A binder for this site has to solve two chemical problems at once. It must cover exposed hydrophobic side chains and stretches of backbone, and it must accommodate the acidic groups beside them, which are costly to bury without a partner. The target is a DUF4352 domain-containing protein from Listeria, and the binder is a helical miniprotein of 63 residues.

Target sequence: MASVSLLVGCSQASTEKQESKKETTKYEKPEVAKYEKQDANNFFLNVEKVESAKSKGDKTKVIVTMSMKNNSSETQDIGAIDFEMKAGDKTYDVDPNSIAFGQPVKAGETLKGDVTFVVPDSVKEAKVMYKPQKESLAEWTIKIQ

Starting binder sequence: NIEQRLRFLGFLLRRALEQGYSERAIRAIRRAIKALRNGAPDAERIYERANRELFRELDRRSQ

This is the structural model for those sequences.
Amino acid sequence: MASVSLLVGCSQASTEKQESKKETTKYEKPEVAKYEKQDANNFFLNVEKVESAKSKGDKTKVIVTMSMKNNSSETQDIGAIDFEMKAGDKTYDVDPNSIAFGQPVKAGETLKGDVTFVVPDSVKEAKVMYKPQKESLAEWTIKIQ
Amino acid sequence: NIEQRLRFLGFLLRRALEQGYSERAIRAIRRAIKALRNGAPDAERIYERANRELFRELDRRSQ
């Protein structure tokens, strides 16, 4: 069972906007992961959803829902600050007003949480990076609508 | 809720010690943990300061 039982204000990402379906619609491809799943730092990482919303000052708030399974035999830490977004030559830290998750994840358990960024409206494509230290260990190219 | 904040601050402290954040940032995080555990009346202000010090450190490291 997912161990994530955080408050709504703690980046719990339980949105019902899933495009999942009854095994299938005209779309056999919706069941294929939209973003490549990656193994990094003994975590199995999956971007489940990307949402965007207008923010202040010609900015866009981008919400990336991450599923993070600990594939090791030991408890490991992971949190929103381990992620960055890059667009062009500009790098963005997670949004300080939205960041709340960071915790140990027990062996074999999955944490689900939102990683939120605020970028200029002109940014339409970006790279989300898992960078728990100085090196990017996993990346996903996302489109921002 | 206080348990979730303490869990998050614990994670931050472990990252800060692991990666050698400034003493200022580490001290701010430790103060926030203590304030929340003790139910200090200004715990929210102290928590916000720790958050500011964290992001100052993150900005410094991304440069």
């Amino acid at each position: 069972m997912a161990s994530v039982s955080l408050l709504v204000g703690c980046s719990q990402a339980s949105t019902e906007k899933q495009e999942s379906k009854k095994e299938t619609t005209k779309y056999e491809k919706p069941e294929v992961a939209k973003y490549e799943k990656q193994d990094a730092n003994n975590f199995f990482l999956n971007v489940e959803k990307v949402e965007s919303a207008k923010s202040k000052g010609d900015k866009t708030k981008v919400i990336v829902t991450m599923s993070m399974k600990n594939n090791s035999s030991e408890t490991q830490d992971i949190g929103a600050i381990d992620f960055e977004m890059k667009a062009g030559d500009k790098t963005y830290d997670v949004d300080p007003n939205s960041i709340a998750f960071g915790q140990p994840v027990k062996a074999g358990e999955t944490l689900k949480g939102d990683v939120t960024f605020v970028v200029p409206d002109s940014v339409k494509e970006a790279k989300v990076m898992y960078k728990p230290q100085k090196e990017s260990l996993a990346e996903w190219t996302i489109k921002i609508q | 809720n206080i348990e979730q904040r303490l869990r998050f601050l614990g994670f931050l402290l472990r990252r800060a010690l692991e990666q050698g954040y400034s003493e200022r940032a580490i001290r701010a995080i430790r103060r926030a943990i203590k304030a929340l555990r003790n139910g200090a009346p200004d715990a929210e202000r102290i928590y916000e300061r720790a958050n500011r010090e964290l992001f100052r450190e993150l900005d410094r490291r991304s440069q």

All structures and binding effects here are model predictions, and experiments could show something different.

The binder meets the target with helices 1 and 3. Every mutation is in the binder, and each design is built from and compared with the working design, the best so far.

The first design is Gln4Asn + Arg7His + Arg14Thr, all in helix 1. Gln4 has no steady contact, Arg7 rests on the target's Gln103, and Arg14 forms a salt bridge with its Asp77. Predicted binding is much weaker, and no reliable complex emerges. Threonine cannot replace the salt bridge, which may explain part of the loss.

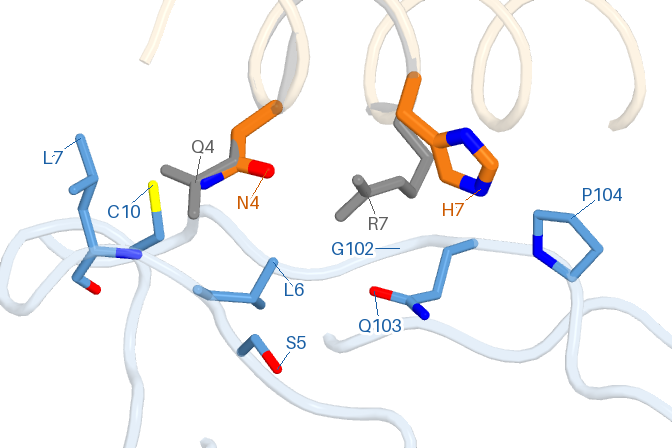
Arg7His and Gln4Asn overlaid on the earlier pose near target Gly102, Gln103 and Pro104, with old side chains gray, new ones orange and target residues blue. Only one of the repeated predictions is pictured each time, with dashes for its possible hydrogen bonds; the discussion ignores those that don't recur across predictions.

Arg14Lys + Leu58Gln + Ser62Asn alters the partner of target Asp77 and two helix 3 residues: Leu58 lies against target Ile81, and Ser62 grazes target Asp93. The result is far weaker predicted binding, with no dependable pose. Lysine keeps the charge but has less reach, while glutamine puts a polar amide where a hydrophobic contact was; either could be costly.

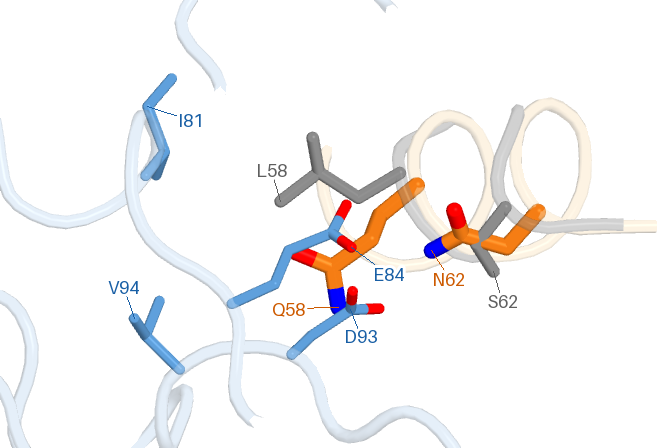
Leu58Gln and Ser62Asn overlaid on the earlier pose beside target Ile81, Glu84 and Asp93.

Phe11Tyr + Arg14Tyr + Arg15Met comes next. Phe11, in helix 1, lies across the target's Asp77, Ile78, Gly79, Ile81 and Gly102. Arg14 pairs with target Asp77, while Arg15 binds that residue's backbone and pairs with target Asp82. Predicted binding weakens sharply and the placement is uncertain. Losing both salt bridges could be enough, so the tyrosine at 11 cannot be judged separately.

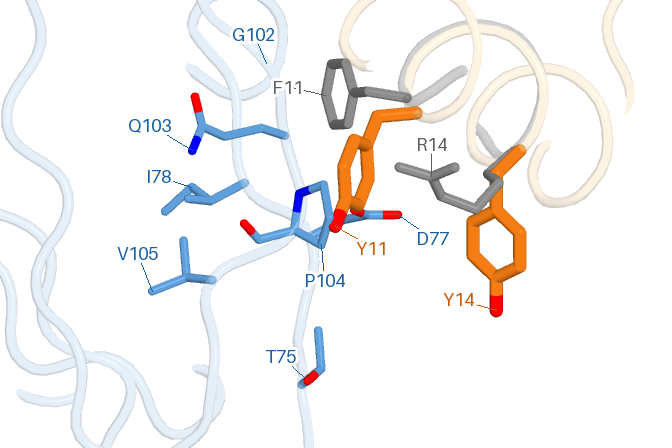
Phe11Tyr and Arg14Tyr overlaid on the earlier pose near target Asp77, Ile78 and Gly102.

Phe11Pro + Asn51Leu replaces the same ring and a helix 3 residue that just brushes target Pro96. This design has much weaker predicted binding and no trustworthy pose. Proline offers little surface to cover the patch and probably also distorts helix 1.

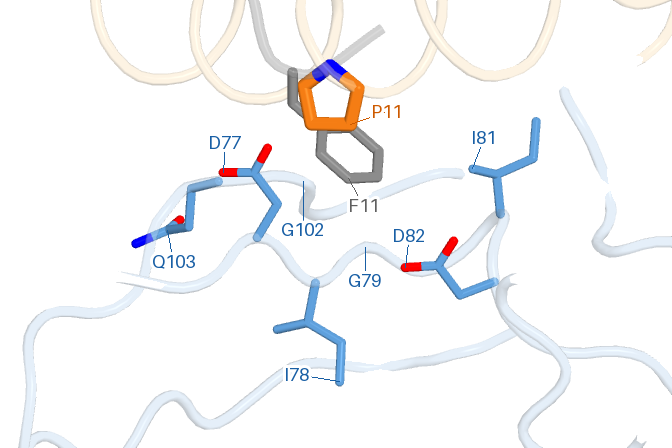
Phe11Pro with target Asp77, Ile78, Gly79, Ile81 and Gly102.

Phe11His + Asp59Arg changes the ring on the glycine patch and reverses a helix 3 charge that sits unfavorably near target Asp93. Predicted binding falls steeply, leaving the complex ill defined. Any relief of repulsion seems outweighed, perhaps because histidine is smaller and more polar than phenylalanine.

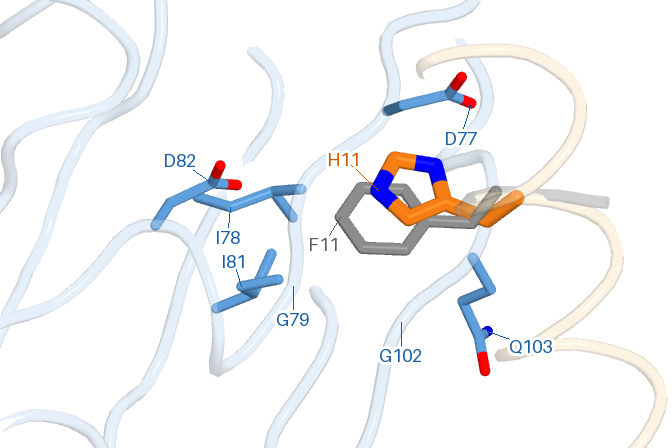
Phe11His with target Asp77, Gly79, Ile81 and Gly102.

In Arg15Lys + Glu18Arg + Ser62Arg, the outgoing Arg15 binds target Asp77 and Asp82, Glu18 in helix 1 has no steady partner, and Ser62 grazes target Asp93. Predicted binding is stronger, and this becomes the working design. Lys15 keeps the Asp82 salt bridge, lies against target Ile81 and hydrogen bonds to the backbone of target Pro132. Arg62 reaches the target's Thr91 and pairs with its Asp93, while Arg18 only skims Asp77. The binder's Gln19, already bonded to the Pro132 backbone, now also touches target Gln133. Added positive charge plausibly suits this acidic surface, though the mutations share the credit.

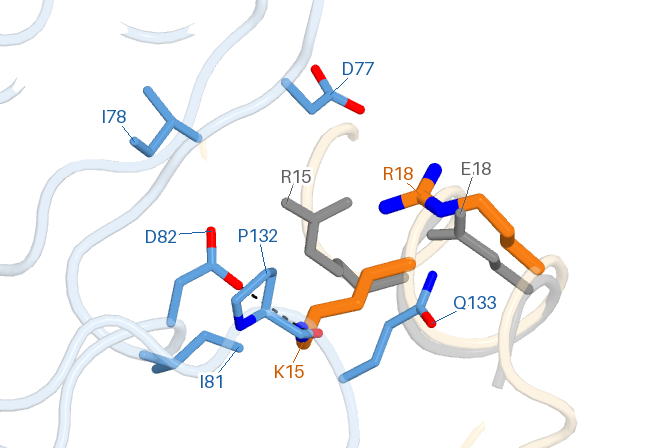
Arg15Lys and Glu18Arg with target Asp77, Ile81, Asp82 and Pro132.

Phe8Ile + Phe11Met + Arg14His reworks helix 1, where Phe8 covers target Ala100 and Phe101, Phe11 covers the glycine patch, and Arg14 pairs with target Asp77. Far weaker binding is predicted. The binder docks differently, with Ile8 on target Ile99, Met11 on target Phe101 and His14 unpartnered. Hydrophobic side chains alone apparently do not preserve the original fit.

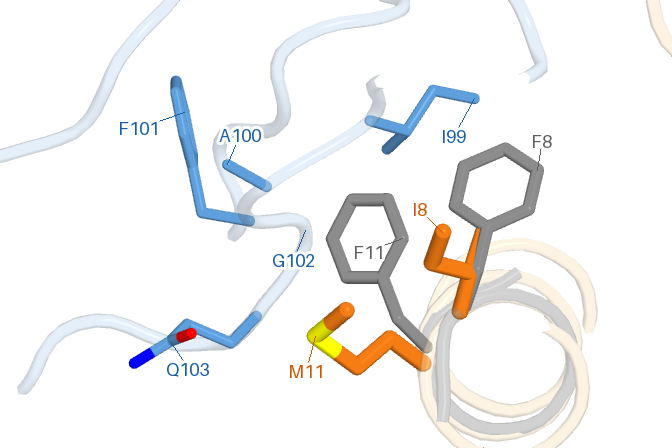
Phe11Met and Phe8Ile near target Ile99 and Phe101, with the old binder overlaid on the new pose.

Lys15Phe + Leu58Phe + Arg62Met replaces the partners of target Asp82 and Asp93, along with Leu58, which now rests on Asp93. Predicted binding is much weaker, without a credible pose. Hydrophobic groups beside unpaired carboxylates are a likely cause.

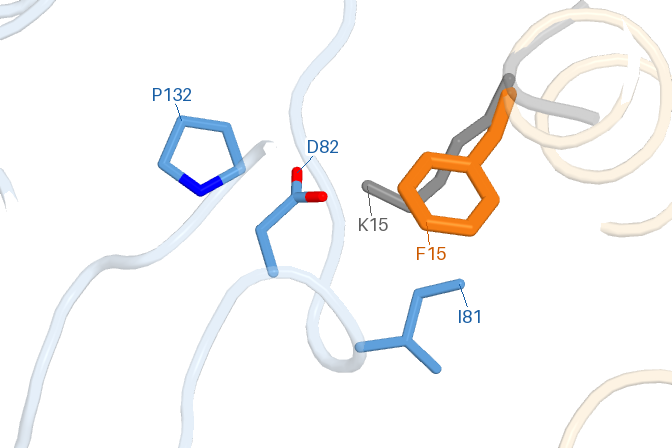
Lys15Phe overlaid on the earlier pose beside target Ile81, Asp82 and Pro132.

Phe11His + Leu12Ile + Asn51Ser changes two helix 1 residues touching target Ile81, plus Asn51, which now hydrogen bonds to the backbone of target Pro96. Predicted binding drops a long way. In a shifted pose, His11 stays on the patch but loses Ile81, Ile12 scarcely reaches Ile81, and Ser51 loses the hydrogen bond. The binder's Arg62 finds new contacts, evidently too little to offset the thinner packing.

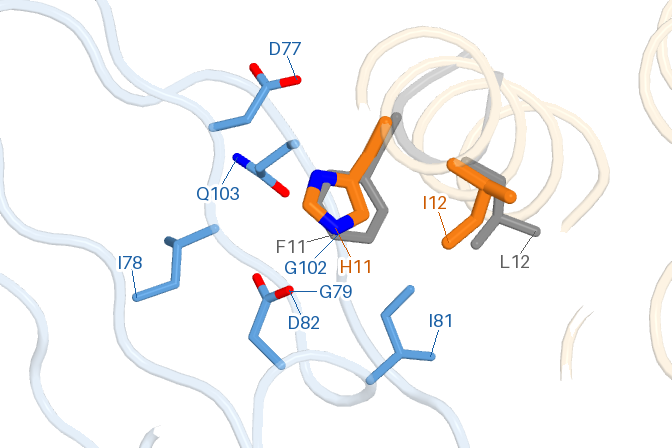
Phe11His and Leu12Ile with target Asp77, Gly79, Ile81 and Gly102.

Arg7Val + Phe11Gln + Phe55Arg replaces the contact with target Gln103, the ring on the glycine patch, and a helix 3 ring lying on target Asp93, Val94 and Pro96. The design is predicted to bind far more weakly, and its position is unresolved. Polar replacements for both rings probably remove much of the hydrophobic contact.

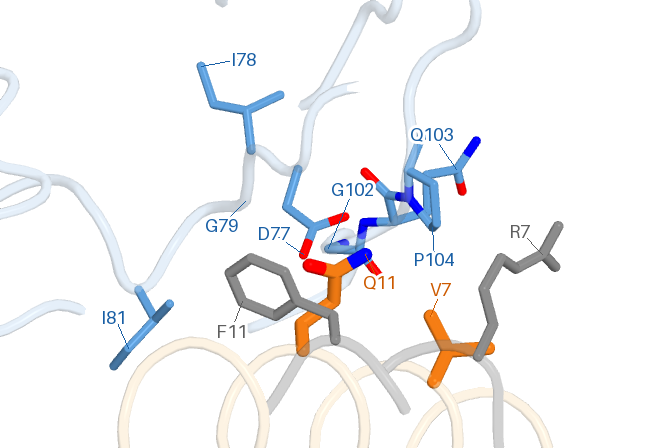
Phe11Gln and Arg7Val with target Gly79, Ile81, Gly102 and Gln103.

Phe8Leu + Phe11His + Phe55Leu exchanges the rings that cover target Phe101, Gly79 and Pro96, respectively. Much weaker predicted binding follows. The pose shifts: Leu8 meets target Ile99, His11 bonds to the backbone of target Gln103, and Leu55 keeps the old contacts and adds target Ile81. However, the binder's Gln19 loses target Pro132 and Gln133, suggesting that the smaller side chains seat helix 1 less well.

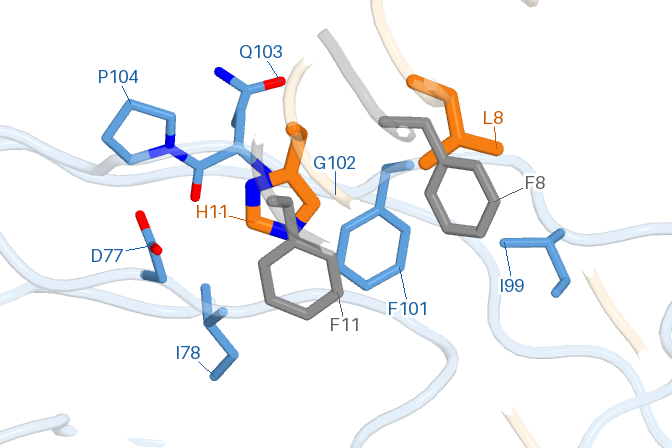
Phe11His and Phe8Leu with target Asp77, Ile99, Phe101 and Gln103.

In Arg18Ala + Leu36Ile + Phe55Gln, Arg18 only skims target Asp77, Leu36 in helix 2 has no steady contact, and Phe55 spans target Asp93, Val94 and Pro96. Predicted binding is far weaker. Gln55 retains only Pro96, and the other two positions make no steady contact. The lost ring is the likeliest cause, although charge or helix packing could contribute.

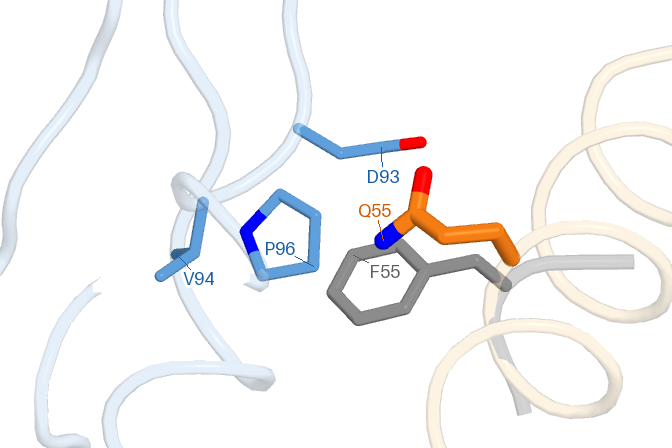
Phe55Gln with target Asp93, Val94 and Pro96.

Phe8Asp + Phe11Leu + Phe55Met again changes the rings on target Phe101, Gly79 and Pro96. Predicted binding weakens greatly, and no convincing complex forms. Aspartate brings charge to a hydrophobic spot, while leucine and methionine lack the flat face of a ring.

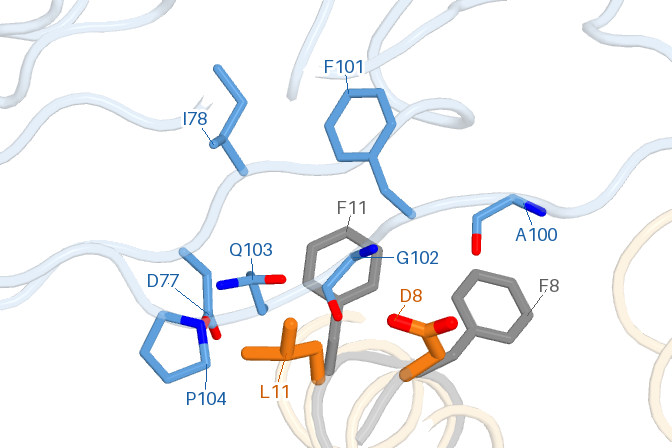
Phe11Leu and Phe8Asp overlaid on the earlier pose near target Ala100, Phe101 and Gly102.

Leu12Val + Arg31Glu + Arg61Gln shortens a residue touching target Ile81 and changes arginines in helices 2 and 3 that have no steady contact. Stronger binding is predicted, so all three mutations enter the working design. Val12 hardly touches Ile81 and Glu31 makes no steady contact, but Gln61 hydrogen bonds to target Gln133 and, backbone to backbone, to target Lys134. As the pose shifts, the binder's Phe8 moves to target Ile99, its Arg18 pairs with target Asp77, and its Arg62 bonds to the Ile81 backbone. The gain may come from this resettling as a whole.

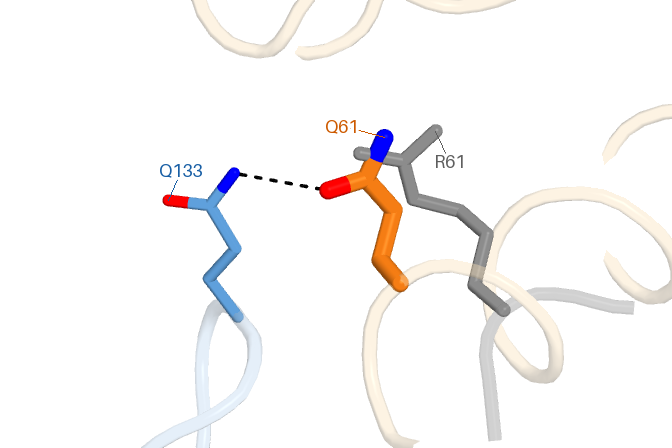
Arg61Gln with target Gln133.

Phe11Lys + Gln19Ser replaces the ring on the glycine patch and the helix 1 contact with target Pro132 and Gln133. Predicted binding becomes much weaker, with no settled pose. Lysine's charged tip probably suits the patch poorly despite nearby acids, and serine may be too short to reach Pro132.

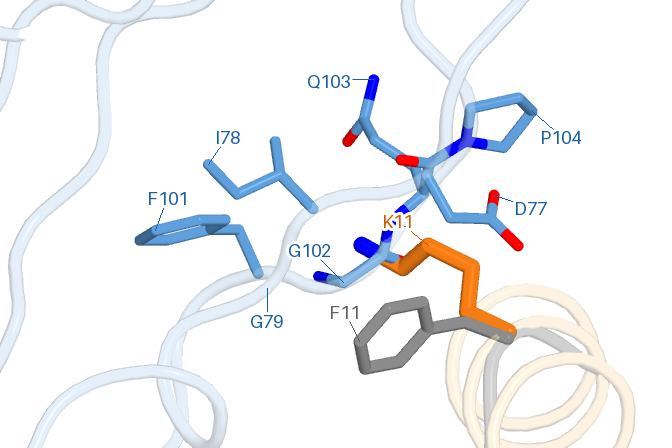
Phe11Lys overlaid on the earlier pose near target Asp77, Gly79 and Gly102.

Arg7Thr + Asp59Pro changes the residue on target Gln103 and the acid near target Asp93. Predicted binding strengthens, making this the working design. Thr7 still touches Gln103 and Pro59 just brushes Asp93, although the binder's Arg62 loses a salt bridge to target Glu84. Removing the repulsion may help, but the contacts do not explain why a helix-disrupting proline is tolerated.

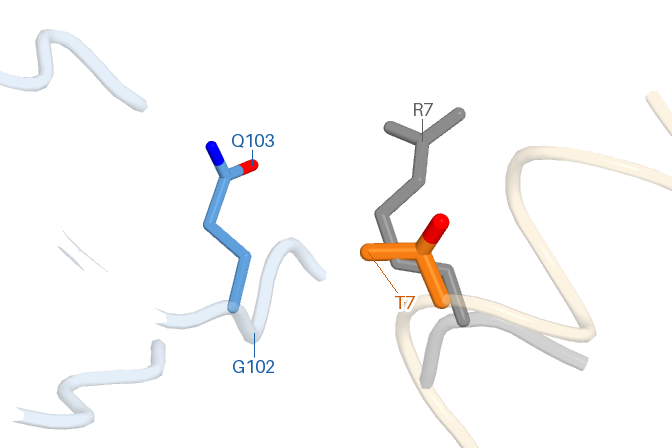
Arg7Thr with target Gly102 and Gln103.

Arg18Lys + Arg62Asn alters two arginines. Arg18 is back to skimming target Asp77, whereas Arg62 pairs with target Asp93, touches its Glu84 and bonds to the backbones of its Ile81 and Lys131. Binding is predicted to be far weaker. Neither replacement makes a steady contact, so losing the Arg62 network is the probable cause.

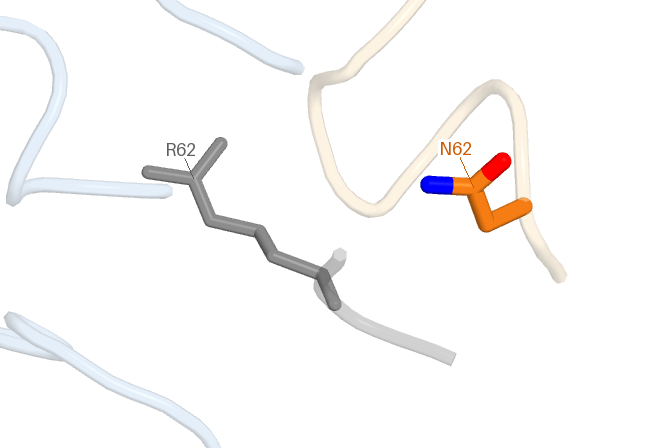
Arg62Asn, with the old binder overlaid on the new pose and no target residue close enough to draw.

Asn51Met + Gln63Glu replaces the hydrogen bond donor to target Pro96 and the terminal residue, which grazes target Lys134. Predicted binding is essentially unchanged, and the working design stays. Met51 lightly touches target Pro96 and Ile99, and Glu63 has no steady partner, suggesting that the hydrogen bond is dispensable here.

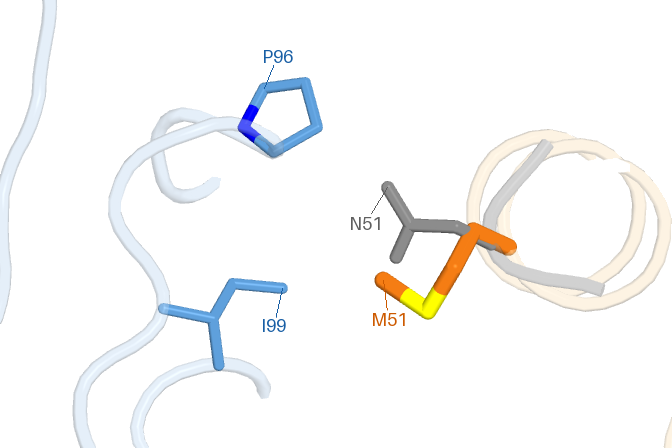
Asn51Met with target Pro96 and Ile99.

The best design therefore carries Arg7Thr + Leu12Val + Arg15Lys + Glu18Arg + Arg31Glu + Asp59Pro + Arg61Gln + Ser62Arg. Its predicted binding is much stronger than at the start, and its interface is modelled with confidence, though Phe8 and Gln61 are no longer among its steady contacts.

Final binder sequence: NIEQRLTFLGFVLRKALRQGYSERAIRAIREAIKALRNGAPDAERIYERANRELFRELPRQRQ

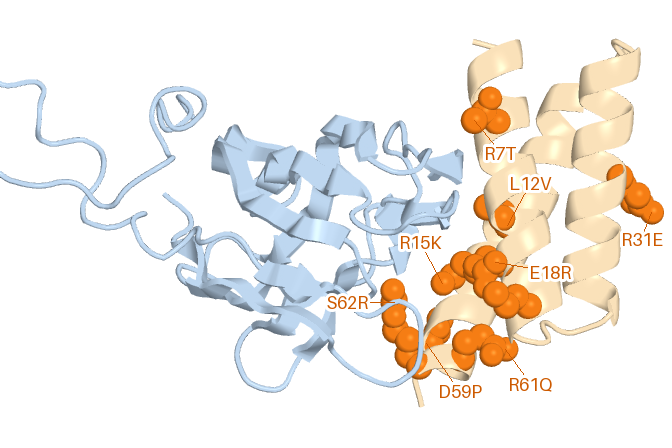
The final complex, with the target pale blue, the binder pale orange and side chains that differ from the start as orange spheres.

The predictions favor a hydrophobic center edged with positive charge. On the binder, Phe11 covers the patch around target Gly79 and Gly102, Phe55 lies on target Asp93 and Pro96, and Leu54 and Leu58 pack against target Ile81. Around them, the binder's Arg14, Lys15 and Arg62 pair with target Asp77, Asp82 and Asp93, respectively, while its Gln19 bonds to the Pro132 backbone. Binder positions 7, 12 and 51 appear more forgiving. Because mutations always come in groups, these roles are inferences, but the predictions argue against replacing Phe11, Phe55 or Arg14, removing the charge at 15 or shortening Arg62, and may also disfavor an acid next to target Asp93.